Mutations in a minibinder against a PepSY domain-containing protein

The target is a PepSY domain-containing protein from Sphingomonadales.

Target sequence: MRLMMIGAALCAFAATPALADRPGRGWIPVGALAKVIERQGYHMTKVEADDGHWEGEMTKAGRVYDFHADPRTGRLTKVERDYD

Starting binder: PKIRIPFKGRSLSELSGAQVEVIDLMFGALMQGRHYDEVAAILERMAKTDPVARNLLDQFRENIAALQ

Backbone model:
């Protein structure tokens, strides 16, 4: 059954003890962070959890930017152009 | 304590739901110092057919080693 393969994968994820603990307490998931960033016209290409916030790299119009984002809301708190 | 998970030239919006979900599991495990074996097993199964998952598995193992 084609859908059973998908269901089996979902069961494996549901059985994973880390699902309730990811990422840190009160932190939004990485997918939610990416959506906040995308709504502002950026594409997230690198993500780290460091110093109590989300940070990483994102692109817009062919330019690369470094960012920091609030771990609870995904609000960008730093946007700095990276000349790579 | 830095946990770094770069993507191989791709934005997060280009990843499948399963790929994004396993990244969240990786961050959860690394930030809490537990469930390493369970998350690695998921990545190993995905990596058999998914080069993104193989890259993520390599990074996961590197992060674990760096925390020790």
């Amino acid at each position: 059954m084609r859908l059973m393969m998908i269901g089996a994968a979902l069961c494996a994820f549901a059985a994973t003890p880390a699902l309730a603990d990811r990422p840190g307490r009160g932190w939004i998931p990485v997918g939610a962070l990416a959506k906040v960033i995308e709504r502002q016209g950026y594409h997230m290409t690198k993500v780290e959890a460091d110093d109590g916030h989300w940070e990483g790299e994102m692109t817009k119009a062919g330019r690369v930017y470094d960012f920091h984002a609030d771990p609870r809301t995904g609000r960008l708190t730093k946007v700095e152009r990276d000349y790579d | 304590p830095k946990i770094r998970i770069p993507f191989k030239g791709r934005s997060l919006s280009e990843l499948s739901g399963a790929q994004v979900e396993v990244i969240d599991l990786m961050f959860g495990a690394l930030m809490q110092g537990r469930h390493y074996d369970e998350v690695a097993a998921i990545l190993e199964r995905m990596a058999k057919t998914d080069p993104v998952a193989r890259n993520l598995l390599d990074q996961f193992r590197e992060n674990i080693a760096a925390l020790q």

All structures and binding changes described here are computed predictions, not experimental observations.

The first step applies p.Ser11Glu, p.Asp24Tyr, p.Leu25Ile and p.Met31Leu to the starting binder, the initial reference, and is predicted to weaken binding greatly. In the reference, helical Asp24 hydrogen-bonds to the backbone of target Val30, while Ser11, Leu25 and Met31 lie against target His43, Leu19 and Trp27, respectively. The variant cannot be placed reliably, so the cause is unresolved.

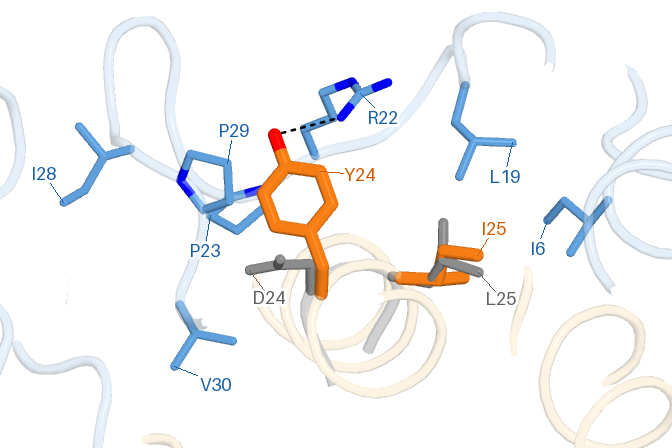
p.Asp24Tyr and p.Leu25Ile near target Leu19, Pro29 and Val30, with old side chains gray, new ones orange and target residues blue. Throughout, dashed lines are the polar contacts of just the one model drawn; only those that persist from model to model count as bonds in the text.

Together, p.Leu12Phe and p.Leu25Gln are predicted to diminish binding. Phe12, in a loop, keeps the leucine's contacts with target Val30, Ala34 and Met44 and adds Gly31. Polar Gln25 gives up target Leu19, and the binder shifts, losing the backbone hydrogen bond from its Ile3 to target Ala49.

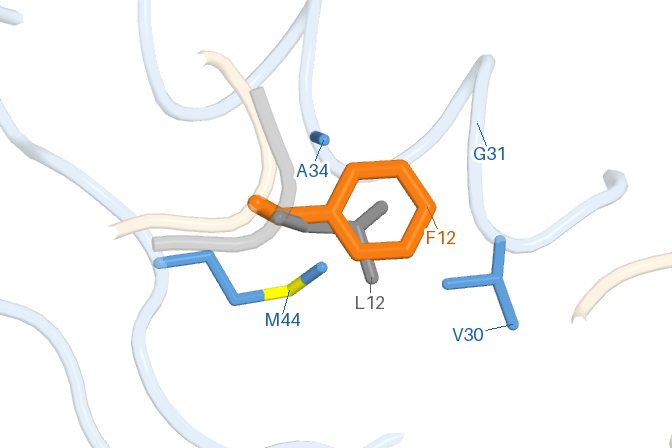
p.Leu12Phe beside target Val30, Gly31, Ala34 and Met44.

Pairing p.Leu12Phe with p.Gly28Ala is also predicted to weaken binding. The ring trades target Ala34 for Val47, which binder Phe7 stops touching, and the new methyl of Ala28 meets target Leu19 and Pro23. The two phenylalanines may compete for space.

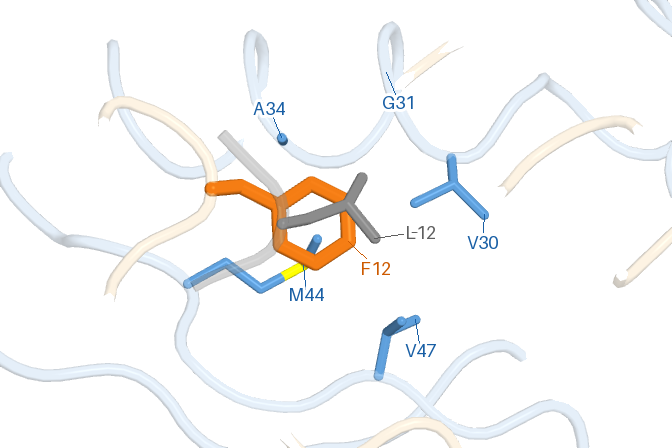
p.Leu12Phe with target Val30, Ala34, Met44 and Val47.

The combination p.Ile3Ser, p.Ile5Leu, p.His35Thr and p.Ile42Val is predicted to diminish binding sharply. Reference Ile3 and Ile5 pair through their backbones with target Ala49 and Val47, while His35 touches target Ala18 and Ile42 touches target Phe13 and Thr16. Losing two strand-favoring isoleucines could loosen the pairing, but no dependable complex emerges to confirm this.

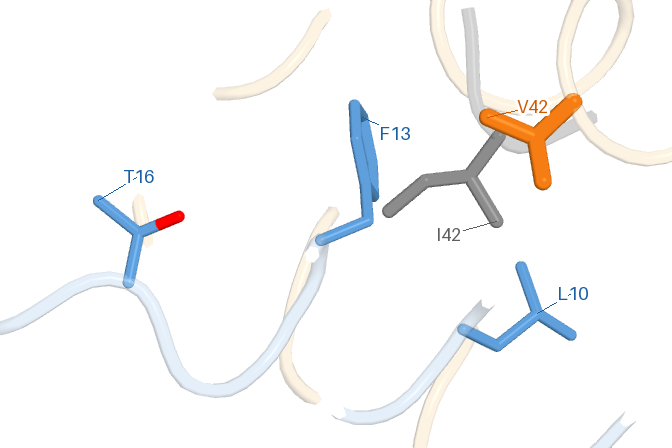
p.Ile42Val near target Leu10, Phe13 and Thr16.

With p.Asp24Leu and p.Arg34Gln, binding is predicted to weaken severely. Leucine cannot make the aspartate's hydrogen bond to target Val30, and Arg34 has no lasting target contact to lose. The variant's position is too uncertain to show which matters.

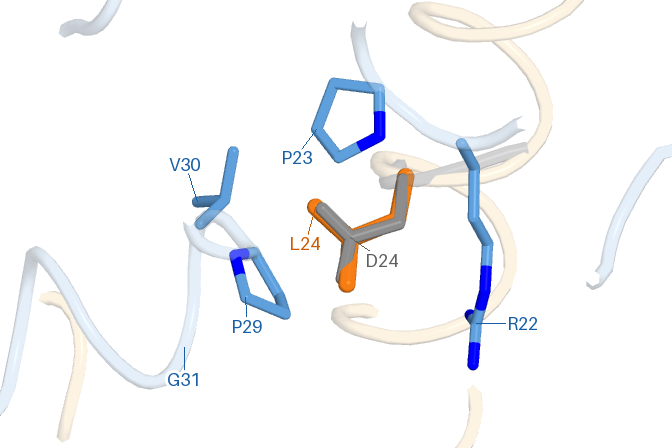
p.Asp24Leu, overlaid on the reference pose, near target Pro29 and Val30.

Introducing p.Ser13Asn, p.Ala18Met, p.Asp24Tyr and p.Gln32Ser is predicted to diminish binding greatly. Reference Ser13 hydrogen-bonds to target Glu38, Ala18 touches target Phe13, and Gln32 only grazes the target. The binding mode is again uncertain, as in both earlier variants with a larger, more hydrophobic residue at binder position 24.

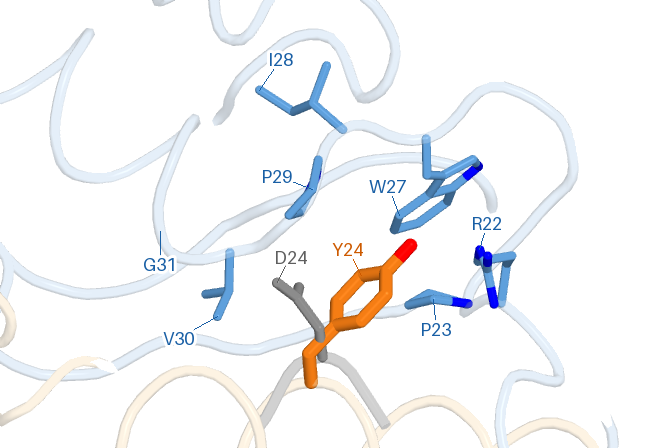
p.Asp24Tyr near target Pro23, Pro29 and Val30.

On its own, p.Pro6Asp is predicted to strengthen binding. Proline in the binder strand simply rests against target Lys46. Aspartate keeps that contact and adds a salt bridge to the lysine, the likely source of the gain. This variant becomes the reference.

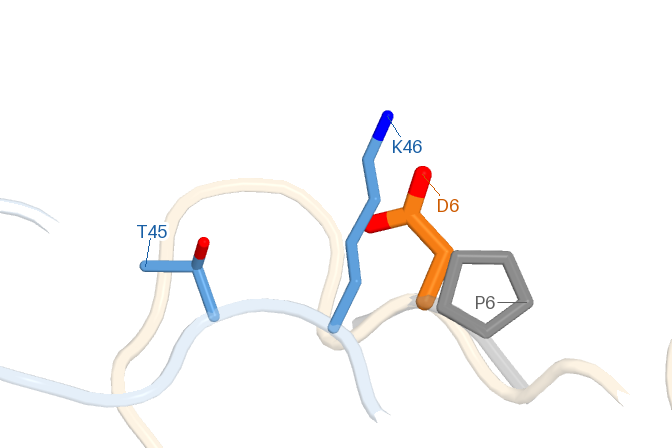
p.Pro6Asp beside target Thr45 and Lys46.

The set p.Lys2Gly, p.Arg4Asn, p.Phe7Tyr and p.Leu12Ser is predicted to weaken binding. Gly2 loses target Asp50, Asn4 loses a salt bridge to target Glu48, and Tyr7 leaves target Lys46. Small, polar Ser12 keeps its backbone bond to target Met44 but no longer reaches Val30 or Ala34. Both charge pairing and hydrophobic burial appear to suffer.

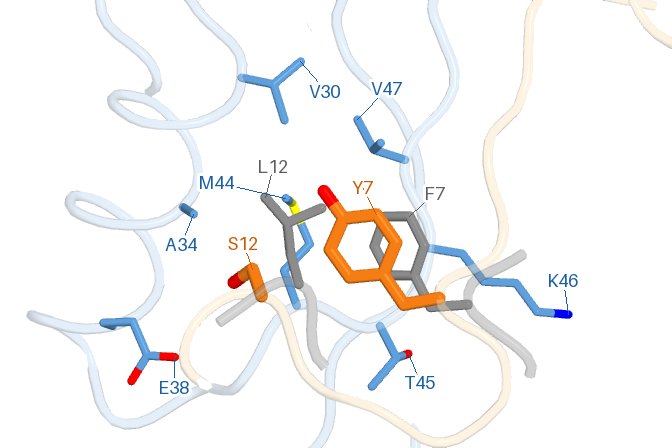
p.Phe7Tyr and p.Leu12Ser with target Val30, Ala34, Met44 and Lys46.

Combining p.Ile3Met, p.Ile5Gln, p.Leu12Ser and p.Phe27Val is predicted to weaken binding drastically. Besides altering the pairing strand and shrinking residue 12, this removes a ring that spans target Pro23, Val30, Val47, Glu48, Ala49 and Trp54. Valine probably cannot fill that space, though no trustworthy arrangement is found.

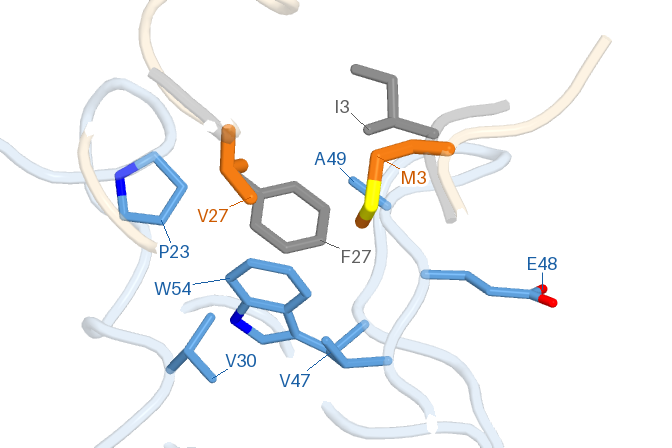
p.Phe27Val and p.Ile3Met, overlaid on the reference pose, near target Val47, Ala49 and Trp54.

The single mutation p.Arg10Ile is predicted to diminish binding. Both side chains only brush target Met44 and Thr45 from a binder loop, so the contacts do not explain the loss.

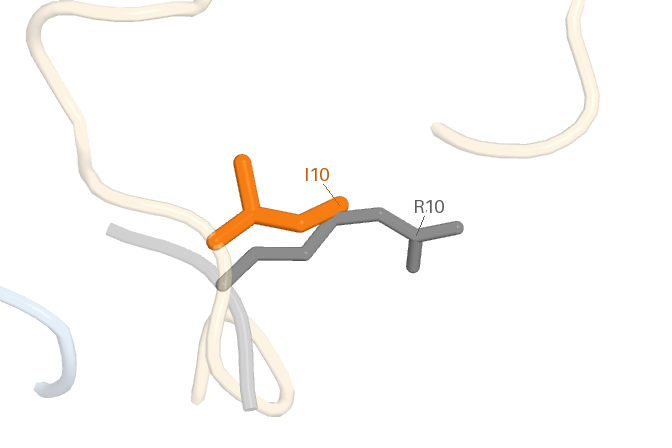
p.Arg10Ile, with no target residue close enough to be drawn.

Together, p.Phe7Leu and p.Leu12Phe are predicted to leave binding essentially unchanged. Leu7 retains only its backbone bond to target Thr45, while Phe12 leaves target Ala34 and extends over Thr45, Lys46 and Val47. One ring seems to substitute for the other, and the reference stays.

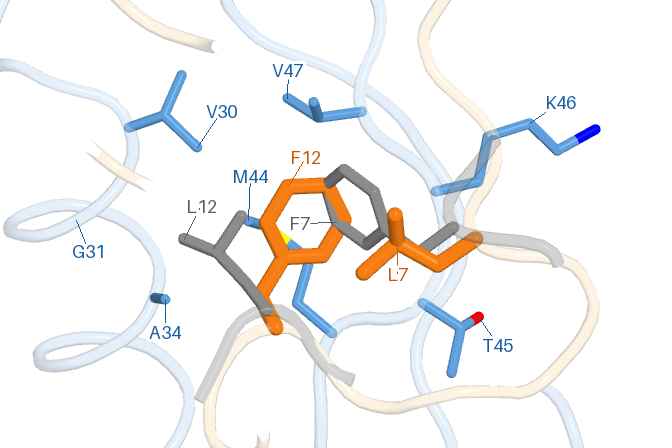
p.Leu12Phe and p.Phe7Leu with target Val30 and Met44 to Val47.

Coupling p.Leu12Phe with p.Asp24Ser is predicted to boost binding. Phe12 covers target Val30, Gly31, Ala34 and Met44. Ser24 exchanges the bond to target Val30 for contact with target Asp21, so that bond is evidently dispensable here. Broader hydrophobic coverage and less negative charge near Asp21 may help, but neither mutation is tested alone. Both enter the reference.

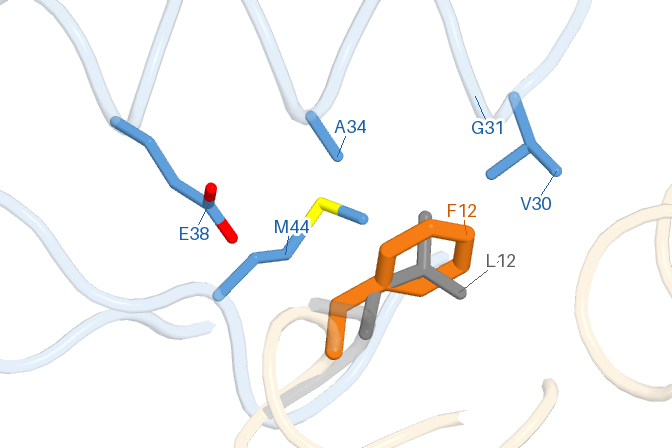
p.Leu12Phe with target Val30, Gly31, Ala34 and Met44.

The group p.Lys2Arg, p.Phe7Leu, p.Ser11Thr and p.Ser13Asp is predicted to strengthen binding. Lys2 forms a salt bridge with target Asp50 alone, whereas arginine's broad guanidinium also pairs with Glu48 and Glu55. Leu7 withdraws from target Val47 as binder Phe12 reaches it. Thr11 stays against target His43, to which Asp13 hydrogen-bonds despite the like charge of nearby target Glu38. The salt bridges are a plausible but unisolated cause, and all four mutations are carried forward.

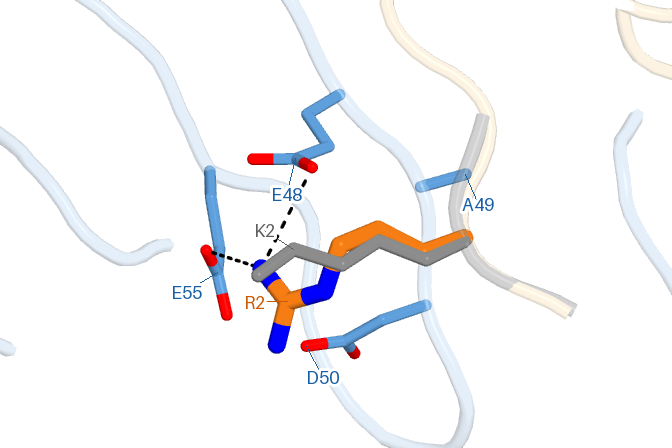
p.Lys2Arg among target Glu48, Asp50 and Glu55.

Applying p.Ser24Asp, p.Leu25Gln, p.Gly28Ser and p.Ile42Arg is predicted to diminish binding steeply. Asp24 regains its bond to target Val30, Gln25 bonds to target Asp21, and Ser28 bonds to the backbone of target Ala20 and Arg22. However, residues 25 and 42 lose target Leu19 and Ile6, respectively. The new hydrogen bonds apparently fail to repay the lost hydrophobic contact.

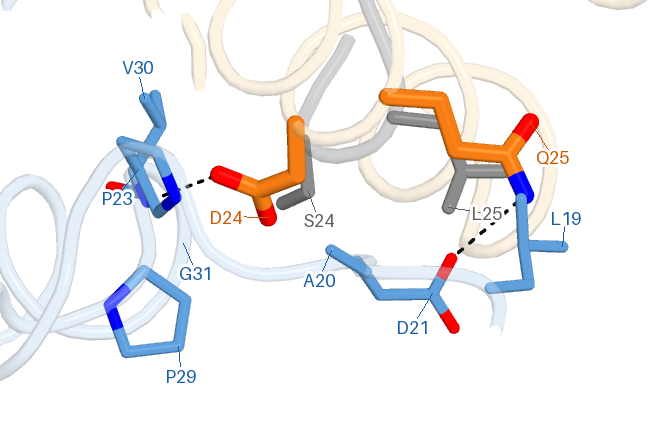
p.Ser24Asp and p.Leu25Gln near target Leu19, Asp21 and Val30.

Though conservative, p.Val22Leu is predicted to weaken binding greatly. Neither side chain holds a persistent target contact, and binder Leu25 slips off target Asp21. The contacts hardly explain so large an effect, which may arise from packing within the binder.

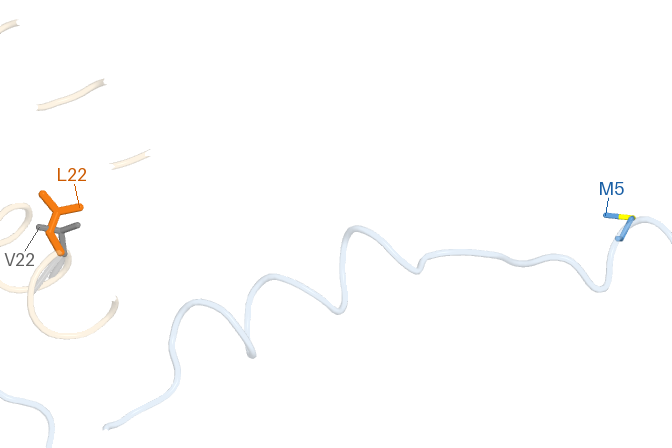
p.Val22Leu near target Met5.

For p.Val20His, binding is predicted to diminish sharply. Valine in the binder helix only skims target Val30 and Gly31, whereas histidine presses against Gly31. Binder Phe12 loses target Ala34 and binder Met31 loses target Ala49, suggesting that the larger, polar ring disturbs neighboring packing.

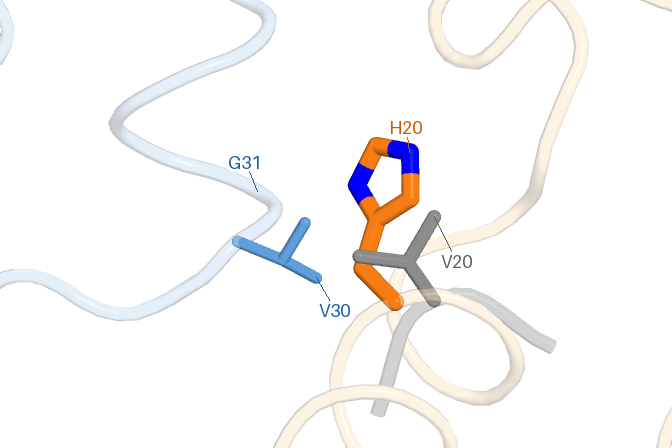
p.Val20His beside target Val30 and Gly31.

The best design overall carries p.Lys2Arg, p.Pro6Asp, p.Phe7Leu, p.Ser11Thr, p.Leu12Phe, p.Ser13Asp and p.Asp24Ser. Its interface is modelled with confidence, and it is predicted to bind far more strongly than the starting binder.

Final binder: PRIRIDLKGRTFDELSGAQVEVISLMFGALMQGRHYDEVAAILERMAKTDPVARNLLDQFRENIAALQ

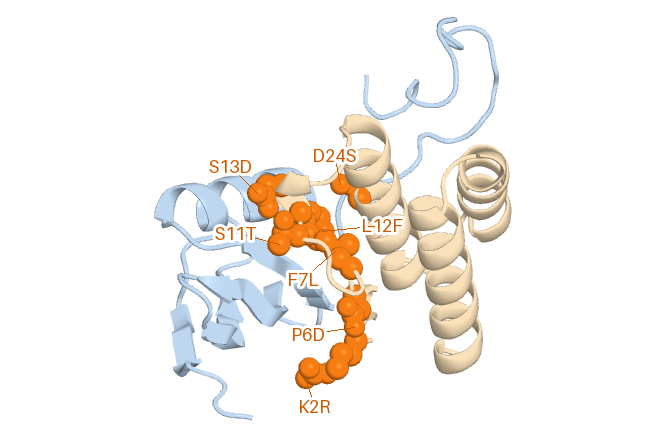
The final complex, with the target pale blue, the binder pale orange and side chains that differ from the start as orange spheres.

The predictions favor a binder whose residues 3, 5, 7 and 12 pair through their backbones with target Ala49, Val47, Thr45 and Met44. Complementary charges accompany this pairing: arginine at binder position 2 for target Glu48, Asp50 and Glu55, and aspartate at 6 for target Lys46, the only gain traced to a single mutation. The hydrophobic surface around target Val30, Met44, Val47 and Trp54 suits large nonpolar side chains at binder positions 12 and 27, although phenylalanine at 12 accompanies a gain only once serine occupies 24.

The predictions also favor keeping binder Ile3, Ile5, Leu25 and Ile42, on evidence from combined mutations, and Arg10, Val20 and Val22, despite their scant target contact. They disfavor bulky hydrophobic residues at binder position 24, serine at 12, and trading hydrophobic contact for extra hydrogen bonds.